# Nanobody mutations against an Acidithiobacillus nucleotidyltransferase domain protein

The target is a polymerase beta nucleotidyltransferase domain-containing protein from Acidithiobacillus, possibly represented here by a single domain. The site is a largely helical surface that mixes hydrophobic and charged side chains and is bordered by strands. The binder is a 115-residue nanobody, numbered sequentially rather than by an antibody scheme. All structures and binding changes are computed predictions, not laboratory measurements.

Target sequence: MLAGDRIRLQAQNQARSMRNAATVRIVPLLKNKLDPNHVWIFGSVARGEPSASSDIDILVEMGSTKTDLPFKERLRLIGDVCDEADVPFHCDIIAMTRGEIQQKIAAGNHFFVRLWHEKEAIYER

Starting nanobody: QVQLVESGGGLVQAGGSLRLSCAASGFTVSSTVMAWYRQAPGKEREWVAAISSRGGSTKYADSVKGRFTISRDNAKNTVYLQMNSLKPEDTAVYYCYVFLDDDYWGQGTQVTVSA

This is the structural model for those sequences.
């Protein structure tokens, strides 16, 4: 096995471990606080390429009961999820409504387009 | 049932034009954002263009801006991509896309631009 192959295998194993921890620990908390229709991972974990210091990047599509949730309240609930999940890595969570997601698609925002290309579902209603 | 059916792909010389069509069923194209994506061999799928609901404002990837035009015909429930001044690097499978309750993709239509 070439040295580059070992590095890629280690990254893929780490990505699997982080995704599994998010599914077991983070998703249940998100279900309780944000009533999601979808939870996706994106970024380096979704690509199978995390480094040792990588965060897990998560996008939440909030359910219809949360369409009026103010931004400050979203940040508070996300903070609670990250604190309560007790995972051995940092998590970055973005919470959006379906309409907000559709507007980002329409706008062609570079960050969102990349996110949307690489996303992988870890929960669907 | 939501369905997207692309057509209009083919082989064209560089500098030529093609018009792609996406016939939609199971939802109204004017009620949501519609987009075109493309995927070249060995490359990741990339966003090309989008048209917003109702007002119909449009956005384009930098690589196609000024050459491609997305449009909608509400009477036919169809979205179009007019592609002008085609280049070999535009060669790809082109996909129509909508996000409703889930992701919905068309089957894709091949566009091949020869030098």
């Amino acid at each position: 096995m070439l040295a580059g192959d070992r590095i890629r295998l280690q990254a893929q194993n780490q990505a699997r471990s982080m995704r599994n921890a998010a599914t077991v620990r983070i998703v249940p908390l998100l279900k309780n606080k944000l009533d999601p229709n979808h939870v996706w991972i994106f970024g380096s974990v979704a690509r199978g390429e995390p480094s040792a210091s990588s965060d897990i990047d998560i996008l939440v599509e909030m359910g219809s009961t949360k369409t009026d949730l103010p931004f400050k309240e979203r940040l508070r609930l996300i903070g609670d999820v990250c604190d309560e999940a007790d995972v051995p890595f940092h998590c970055d969570i973005i919470a959006m409504t379906r309409g907000e997601i559709q507007q980002k698609i329409a706008a062609g925002n570079h960050f969102f387009v990349r996110l949307w290309h690489e996303k992988e579902a870890i929960y669907e209603r | 049932q939501v369905q997207l059916v692309e057509s209009g792909g083919g082989l064209v010389q560089a500098g030529g034009s093609l018009r792609l069509s996406c016939a939609a069923s199971g939802f109204t194209v004017s009620s949501t954002v519609m987009a075109w994506y493309r995927q070249a061999p060995g490359k990741e799928r990339e966003w090309v263009a989008a048209i917003s609901s109702r007002g119909g404002s449009t956005k384009y990837a930098d690589s196609v801006k000024g050459r491609f035009t997305i449009s909608r015909d509400n009477a036919k429930n169809t979205v179009y991509l007019q592609m002008n001044s085609l280049k070999p690097e535009d060669t790809a499978v082109y996909y129509c896309y909508v996000f409703l309750d889930d992701d919905y993709w068309g089957q894709g239509t091949q566009v091949t631009v020869s030098a």

Each candidate is built from and compared with the current lead, initially the starting nanobody. Mutations always refer to the binder.

## F99L

F99L is predicted to be severely damaging. In the current lead, this CDR3 phenylalanine packs against target W40, R98, I101 and W116, and its backbone hydrogen-bonds to target Q102. The candidate has no reliable pose, suggesting that leucine cannot replace the broad ring in this partly aromatic pocket.

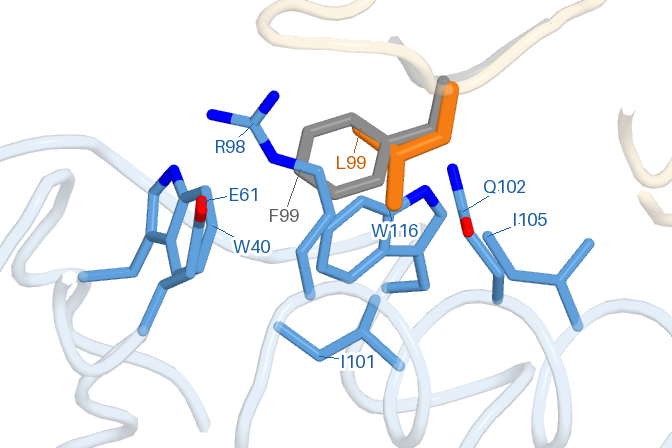
F99L overlaid on the earlier pose near target W40, R98 and W116, with the old side chain gray, the new one orange and target residues blue. In every panel, a dashed line is a polar contact in that particular model; the discussion ignores those that don't recur across predictions.

## S52R/Y97M/F99Q

With S52R/Y97M/F99Q, the modelled interface deteriorates sharply. S52 in CDR2 only grazes target A106, but Y97 in CDR3 packs against target I105 and W116 and hydrogen-bonds to the latter. Losing both CDR3 rings may explain the uncertain placement, although the mutations cannot be separated.

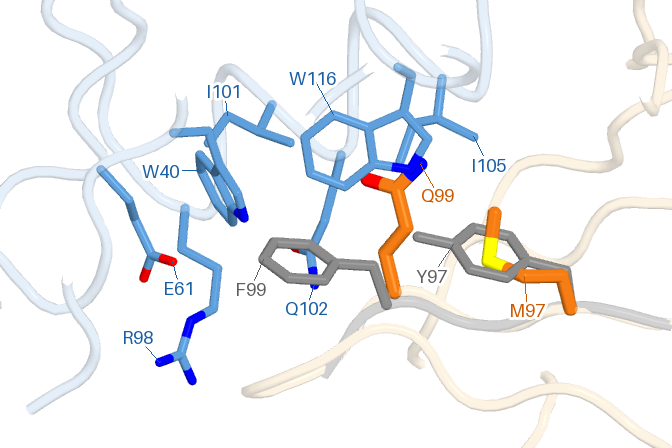
F99Q and Y97M overlaid on the earlier pose near target W40, I105 and W116.

## K59E

The predicted effect of K59E is strongly negative. This CDR2 lysine lies against target A106 and A107 without a salt bridge. The candidate cannot be placed reliably, and the old contacts do not explain why charge reversal costs so much.

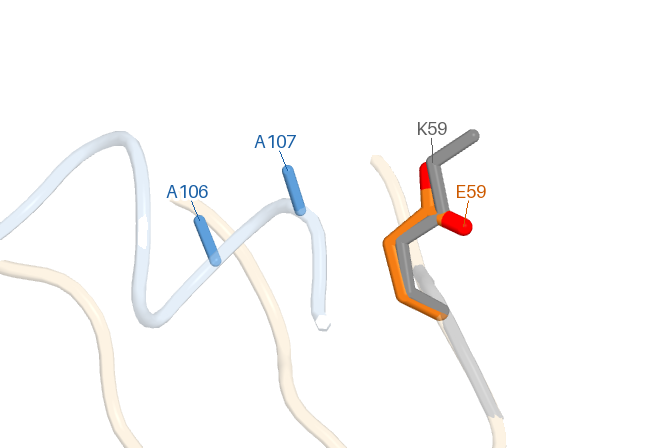
K59E overlaid on the earlier pose beside target A106 and A107.

## T32K/V33Y/L100Q

T32K/V33Y/L100Q is predicted to be highly damaging. In CDR1, T32 brushes target Q102 and V33 packs against target Q102 and A106, while the backbone of L100 in CDR3 hydrogen-bonds to target R98. No dependable pose remains. Tyrosine may crowd the helix, but its role is not isolated.

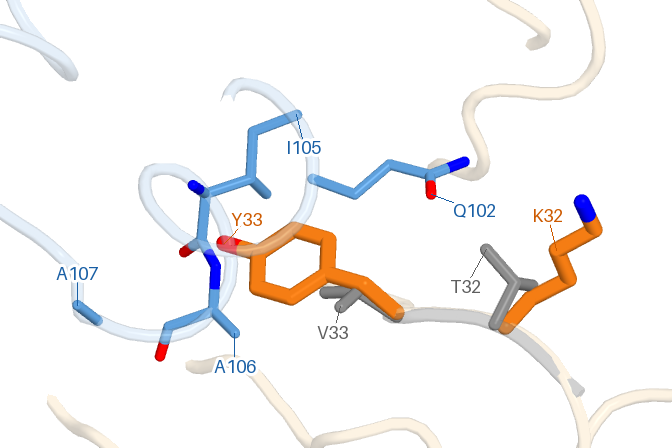
V33Y and T32K overlaid on the earlier pose near target Q102 and A106.

## A35L

A35L makes the modelled interface deteriorate greatly. The CDR1 alanine makes only slight contact with target I105. Leucine leaves the binding mode uncertain, perhaps because the available space is too small for it.

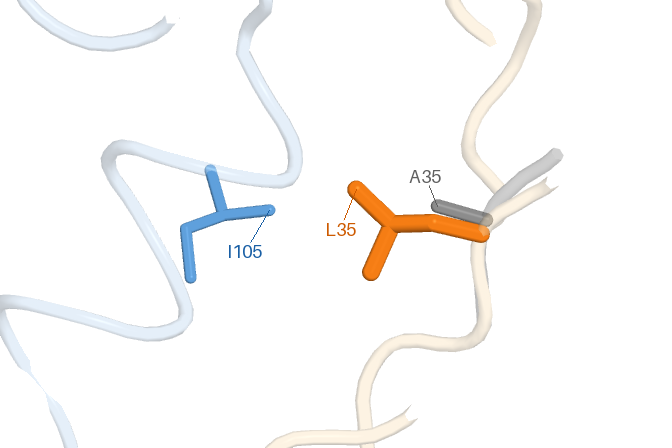
A35L beside target I105.

## A50I

A50I also has a large negative predicted effect. A50 in CDR2 rests against target A106, and the candidate has no credible pose. Such alanine-to-alanine packing implies a close approach that a branched side chain could obstruct.

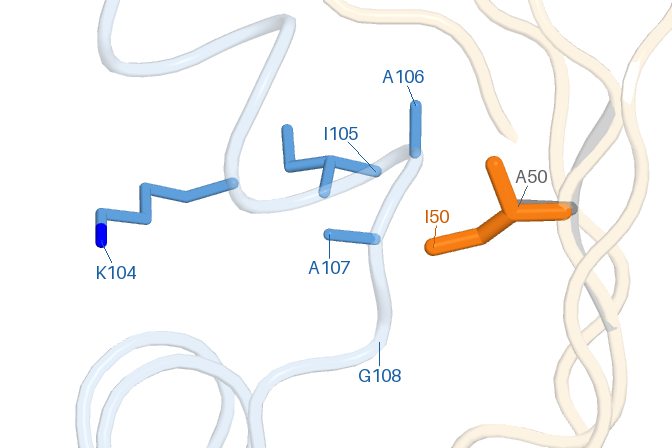
A50I overlaid on the earlier pose near target I105, A106 and A107.

## A35V/A50R/Y97L

The modelled interface deteriorates severely with A35V/A50R/Y97L. The candidate enlarges the alanines facing target I105 and A106 and removes the hydroxyl that can bond to target W116. Any of these could account for its unreliable placement.

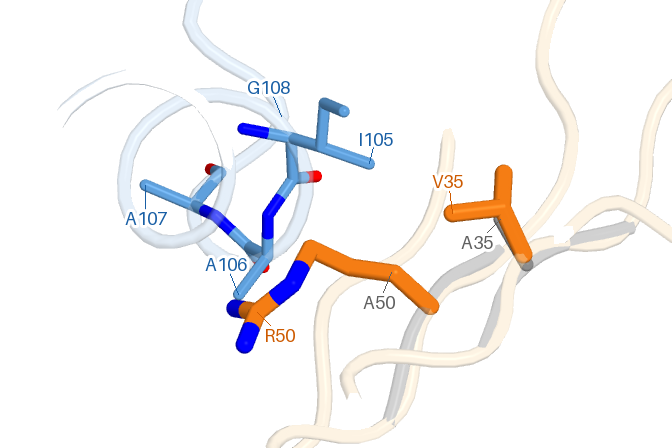
A50R and A35V overlaid on the earlier pose near target I105 and A106.

## Y97T

Y97T is predicted to be very damaging, and the pose becomes uncertain. Threonine retains a hydroxyl but is probably too short to reproduce tyrosine's packing against target I105 and its hydrogen bond to target W116.

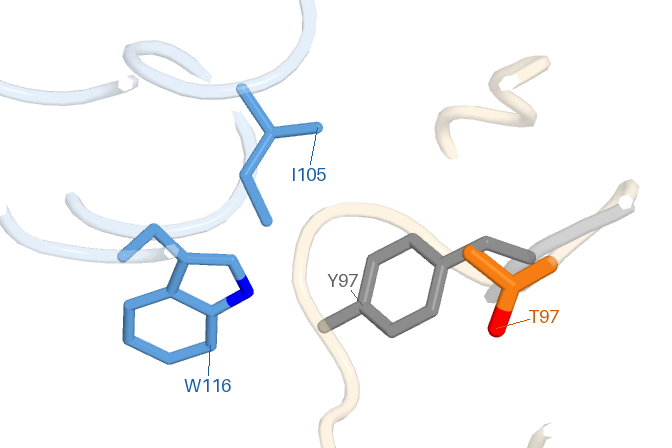
Y97T overlaid on the earlier pose beside target I105 and W116.

## T32D

With T32D, the modelled interface improves, and this candidate becomes the current lead. Aspartate, like threonine, only skims target Q102. Elsewhere, binder F99 gains packing against target I105, while binder Y97 loses its packing against target W116. The benefit may be indirect, since the aspartate's own contact does not explain it.

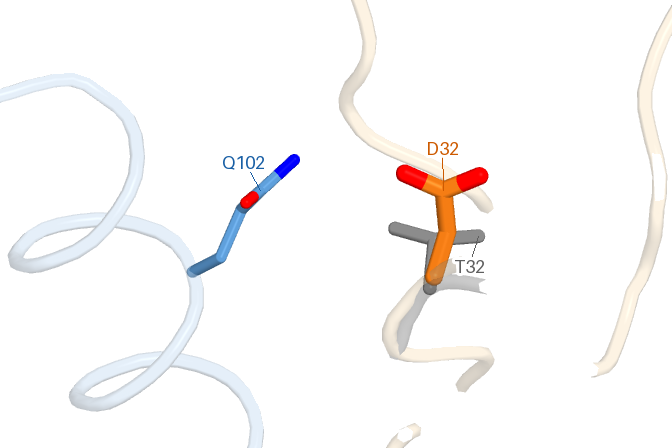
T32D beside target Q102.

## D103E

The predicted effect of D103E is strongly negative. D103 in CDR3 forms a salt bridge with target K119. Glutamate keeps the charge and adds one methylene, yet no reliable pose emerges. The contacts offer no clear reason.

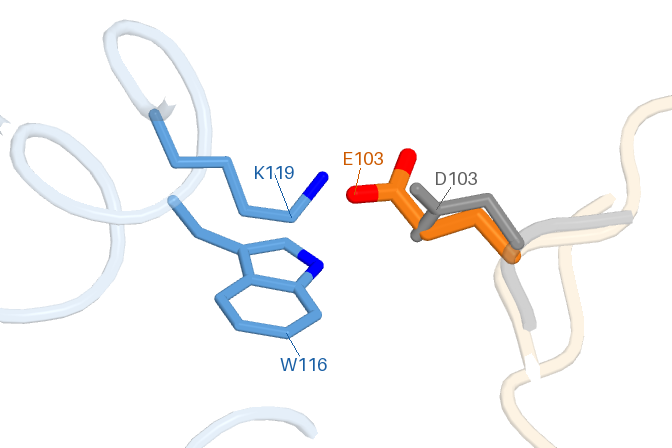
D103E overlaid on the earlier pose near target W116 and K119.

## V33I/F99Y/D103S

V33I/F99Y/D103S is predicted to be severely damaging. It adds bulk against target Q102 and A106, puts a hydroxyl on the ring beside target W40, and removes the charge paired with target K119. The resulting pose is uncertain, and no single mutation can be blamed.

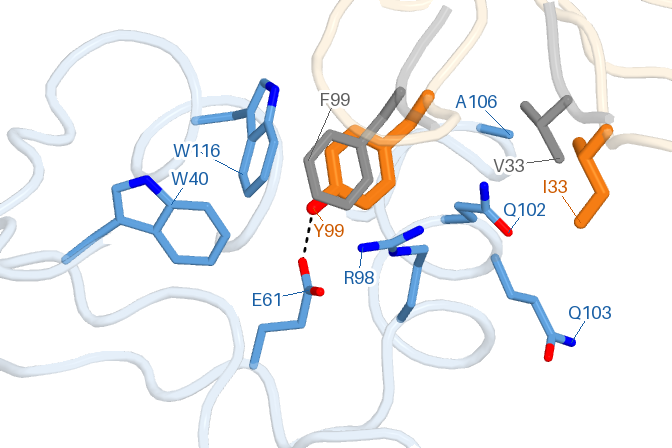
F99Y and V33I near target W40, Q102, A106 and W116.

## K59V

Under K59V, the modelled interface deteriorates sharply. The lysine in the current lead packs against target A107, whereas the valine candidate cannot be placed with confidence. A short, branched side chain may lack the reach for this contact.

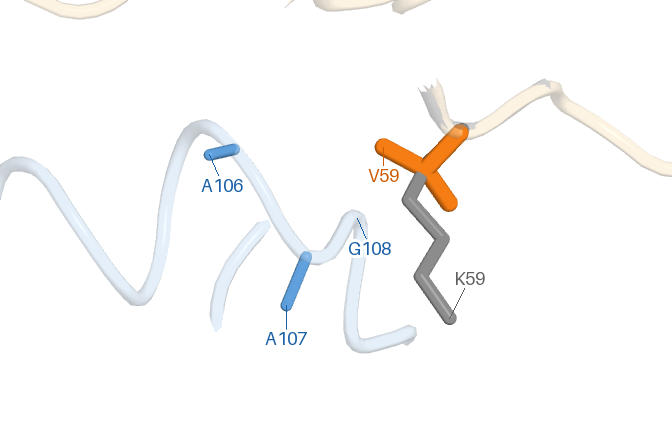
K59V overlaid on the earlier pose near target A106, A107 and G108.

## L100P

L100P has a large negative predicted effect and yields no dependable pose. Binder L100 engages target R98 through its backbone. Proline restricts backbone geometry and could distort this bond or the placement of neighboring binder F99.

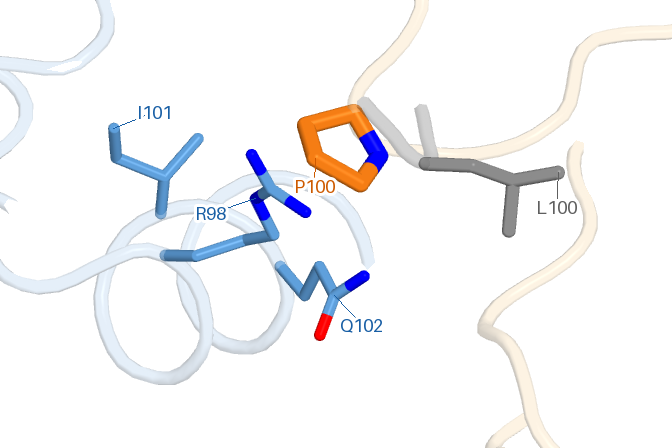
L100P overlaid on the earlier pose near target R98, I101 and Q102.

## F99Y

F99Y is predicted to be highly advantageous and is carried forward with T32D. Tyrosine preserves the packing against target W40, R98, I101, I105 and W116, along with the backbone bond to target Q102. It adds hydrogen bonds to target H38 and E61 and packs against E61, while binder W47 gains contact with target A107.

The pocket thus appears to have a polar edge that a hydroxyl can satisfy without sacrificing the ring. The earlier loss with V33I/F99Y/D103S probably involved the accompanying mutations.

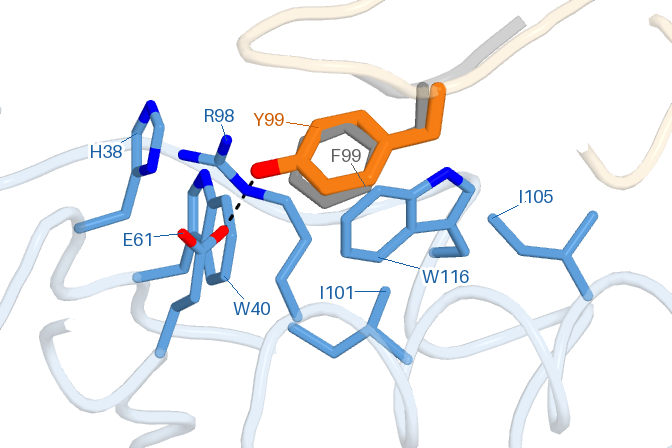
F99Y among target H38, W40, E61 and W116.

## Y99L

With Y99L, the modelled interface deteriorates greatly and the pose is no longer reliable. Leucine offers neither the ring nor the hydroxyl that reaches target H38 and E61. As with F99L, hydrophobicity alone appears insufficient.

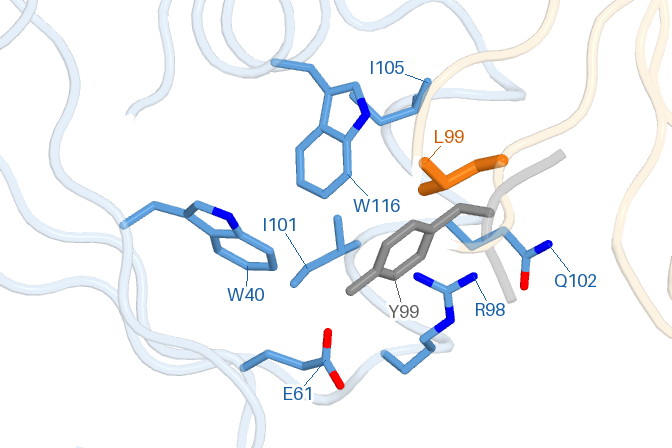
Y99L near target W40, E61 and W116.

## D32E/S52L/Y99A

D32E/S52L/Y99A is predicted to be very damaging, leaving no credible placement. Binder D32 and S52 make only marginal contact with target Q102 and A106, respectively. Emptying the tyrosine pocket is therefore the likeliest cause, though it is not tested alone.

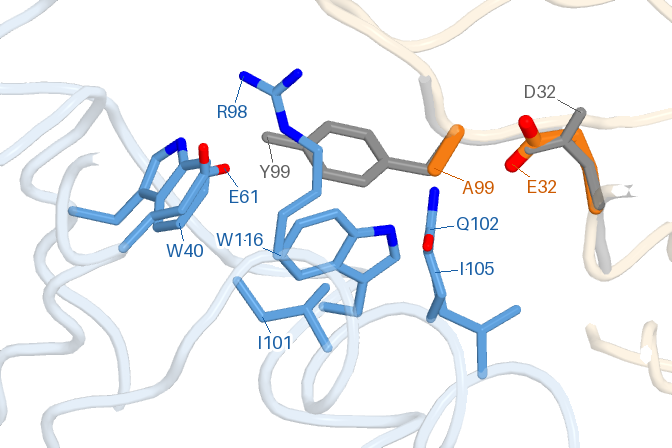
Y99A and D32E overlaid on the earlier pose near target W40, E61 and Q102.

## L100D

The predicted effect of L100D is strongly negative. The nanobody adopts a different pose, in which aspartate makes no persistent target contact and the backbone bond to target R98 is gone. Although that arginine might seem to invite an acid, both this result and L100P suggest that leucine helps maintain the loop's shape.

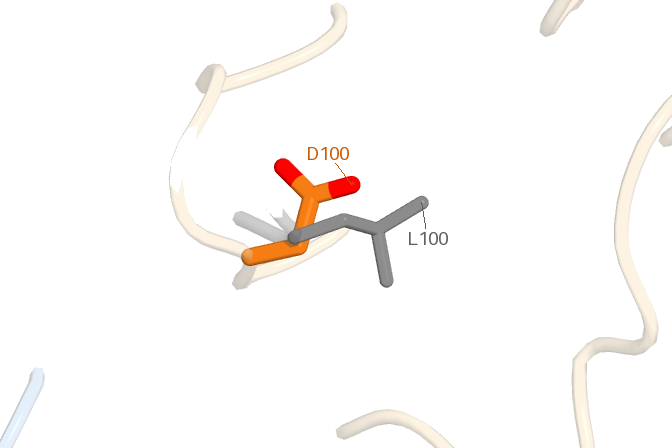
L100D with the previous binder overlaid on the new pose, and no target residue close enough to be drawn.

## D32T/K59Q/D103E

With D32T/K59Q/D103E, the modelled interface improves, making this candidate the current lead. The restored threonine still grazes target Q102, glutamine takes over lysine's packing against target A107, and glutamate maintains the salt bridge to target K119. These similar contacts do not explain the gain, and no mutation can be credited alone. D103E was predicted to be damaging by itself before binder Y99 was present, so its effect appears to depend on the surrounding sequence.

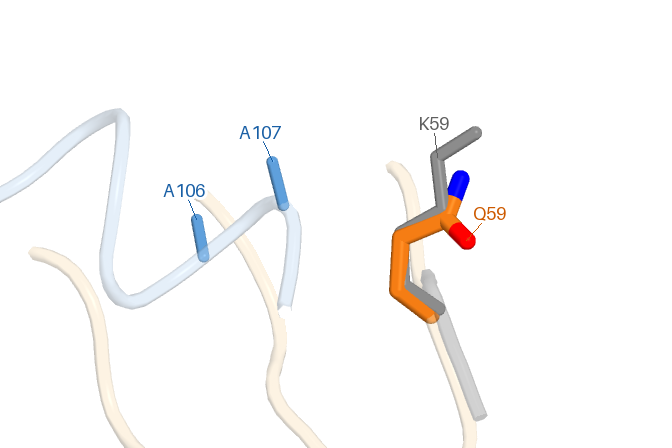
K59Q beside target A106 and A107.

## S53A

S53A is predicted to be tolerated, with essentially no change, and is not carried forward. Neither serine nor alanine at this CDR2 position makes lasting contact with the target, consistent with a dispensable hydroxyl.

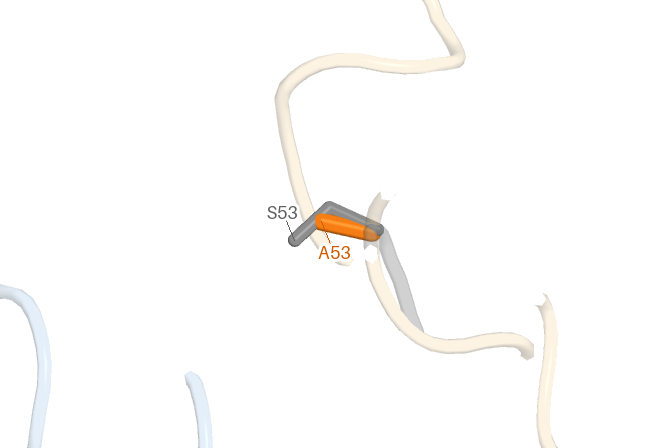
S53A, with no target residue close enough to be drawn.

## Final design and interface requirements

The best design is K59Q/F99Y/D103E, with position 32 back to threonine. Its modelled interface is confident and greatly improved over the start.

Final nanobody: QVQLVESGGGLVQAGGSLRLSCAASGFTVSSTVMAWYRQAPGKEREWVAAISSRGGSTQYADSVKGRFTISRDNAKNTVYLQMNSLKPEDTAVYYCYVYLDDEYWGQGTQVTVSA

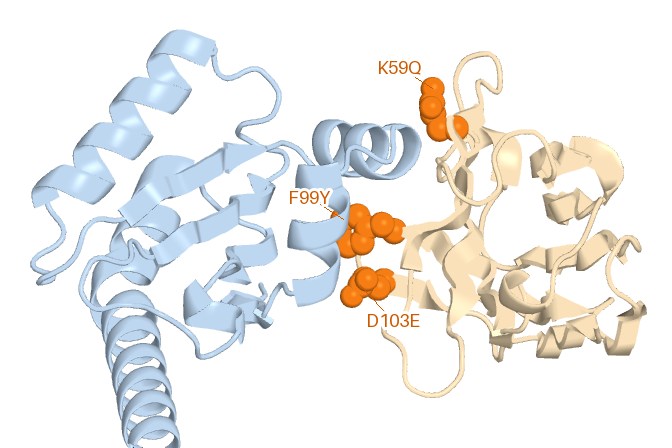
The final complex, with the target pale blue, the binder pale orange and side chains that differ from the start as orange spheres.

The predictions favor an interface centered on CDR3. Binder position 99 needs an aromatic ring against target W40, R98, I101, I105 and W116, preferably tyrosine, which also bonds to target H38 and E61. Binder Y97 supplies packing against target I105 and a hydrogen bond to target W116. Leucine is favored at binder position 100, with its backbone bonded to target R98, and an acid at binder position 103 pairs with target K119, the preferred length depending on context.

Around target I105 to A107, the predictions favor alanine at binder positions 35 and 50 and a long, polar, non-acidic side chain such as glutamine or lysine at 59. Binder V33 packs against target Q102 and A106 and is varied only in combinations. Framework W47 contacts target I105, A107, G108 and V113, and framework E44 bonds to target H117, but neither is tested by mutation.

The changes to avoid, according to the predictions, are loss of the ring at binder position 97 or 99, added bulk at 35 or 50, proline or aspartate at 100, and glutamate or valine at 59.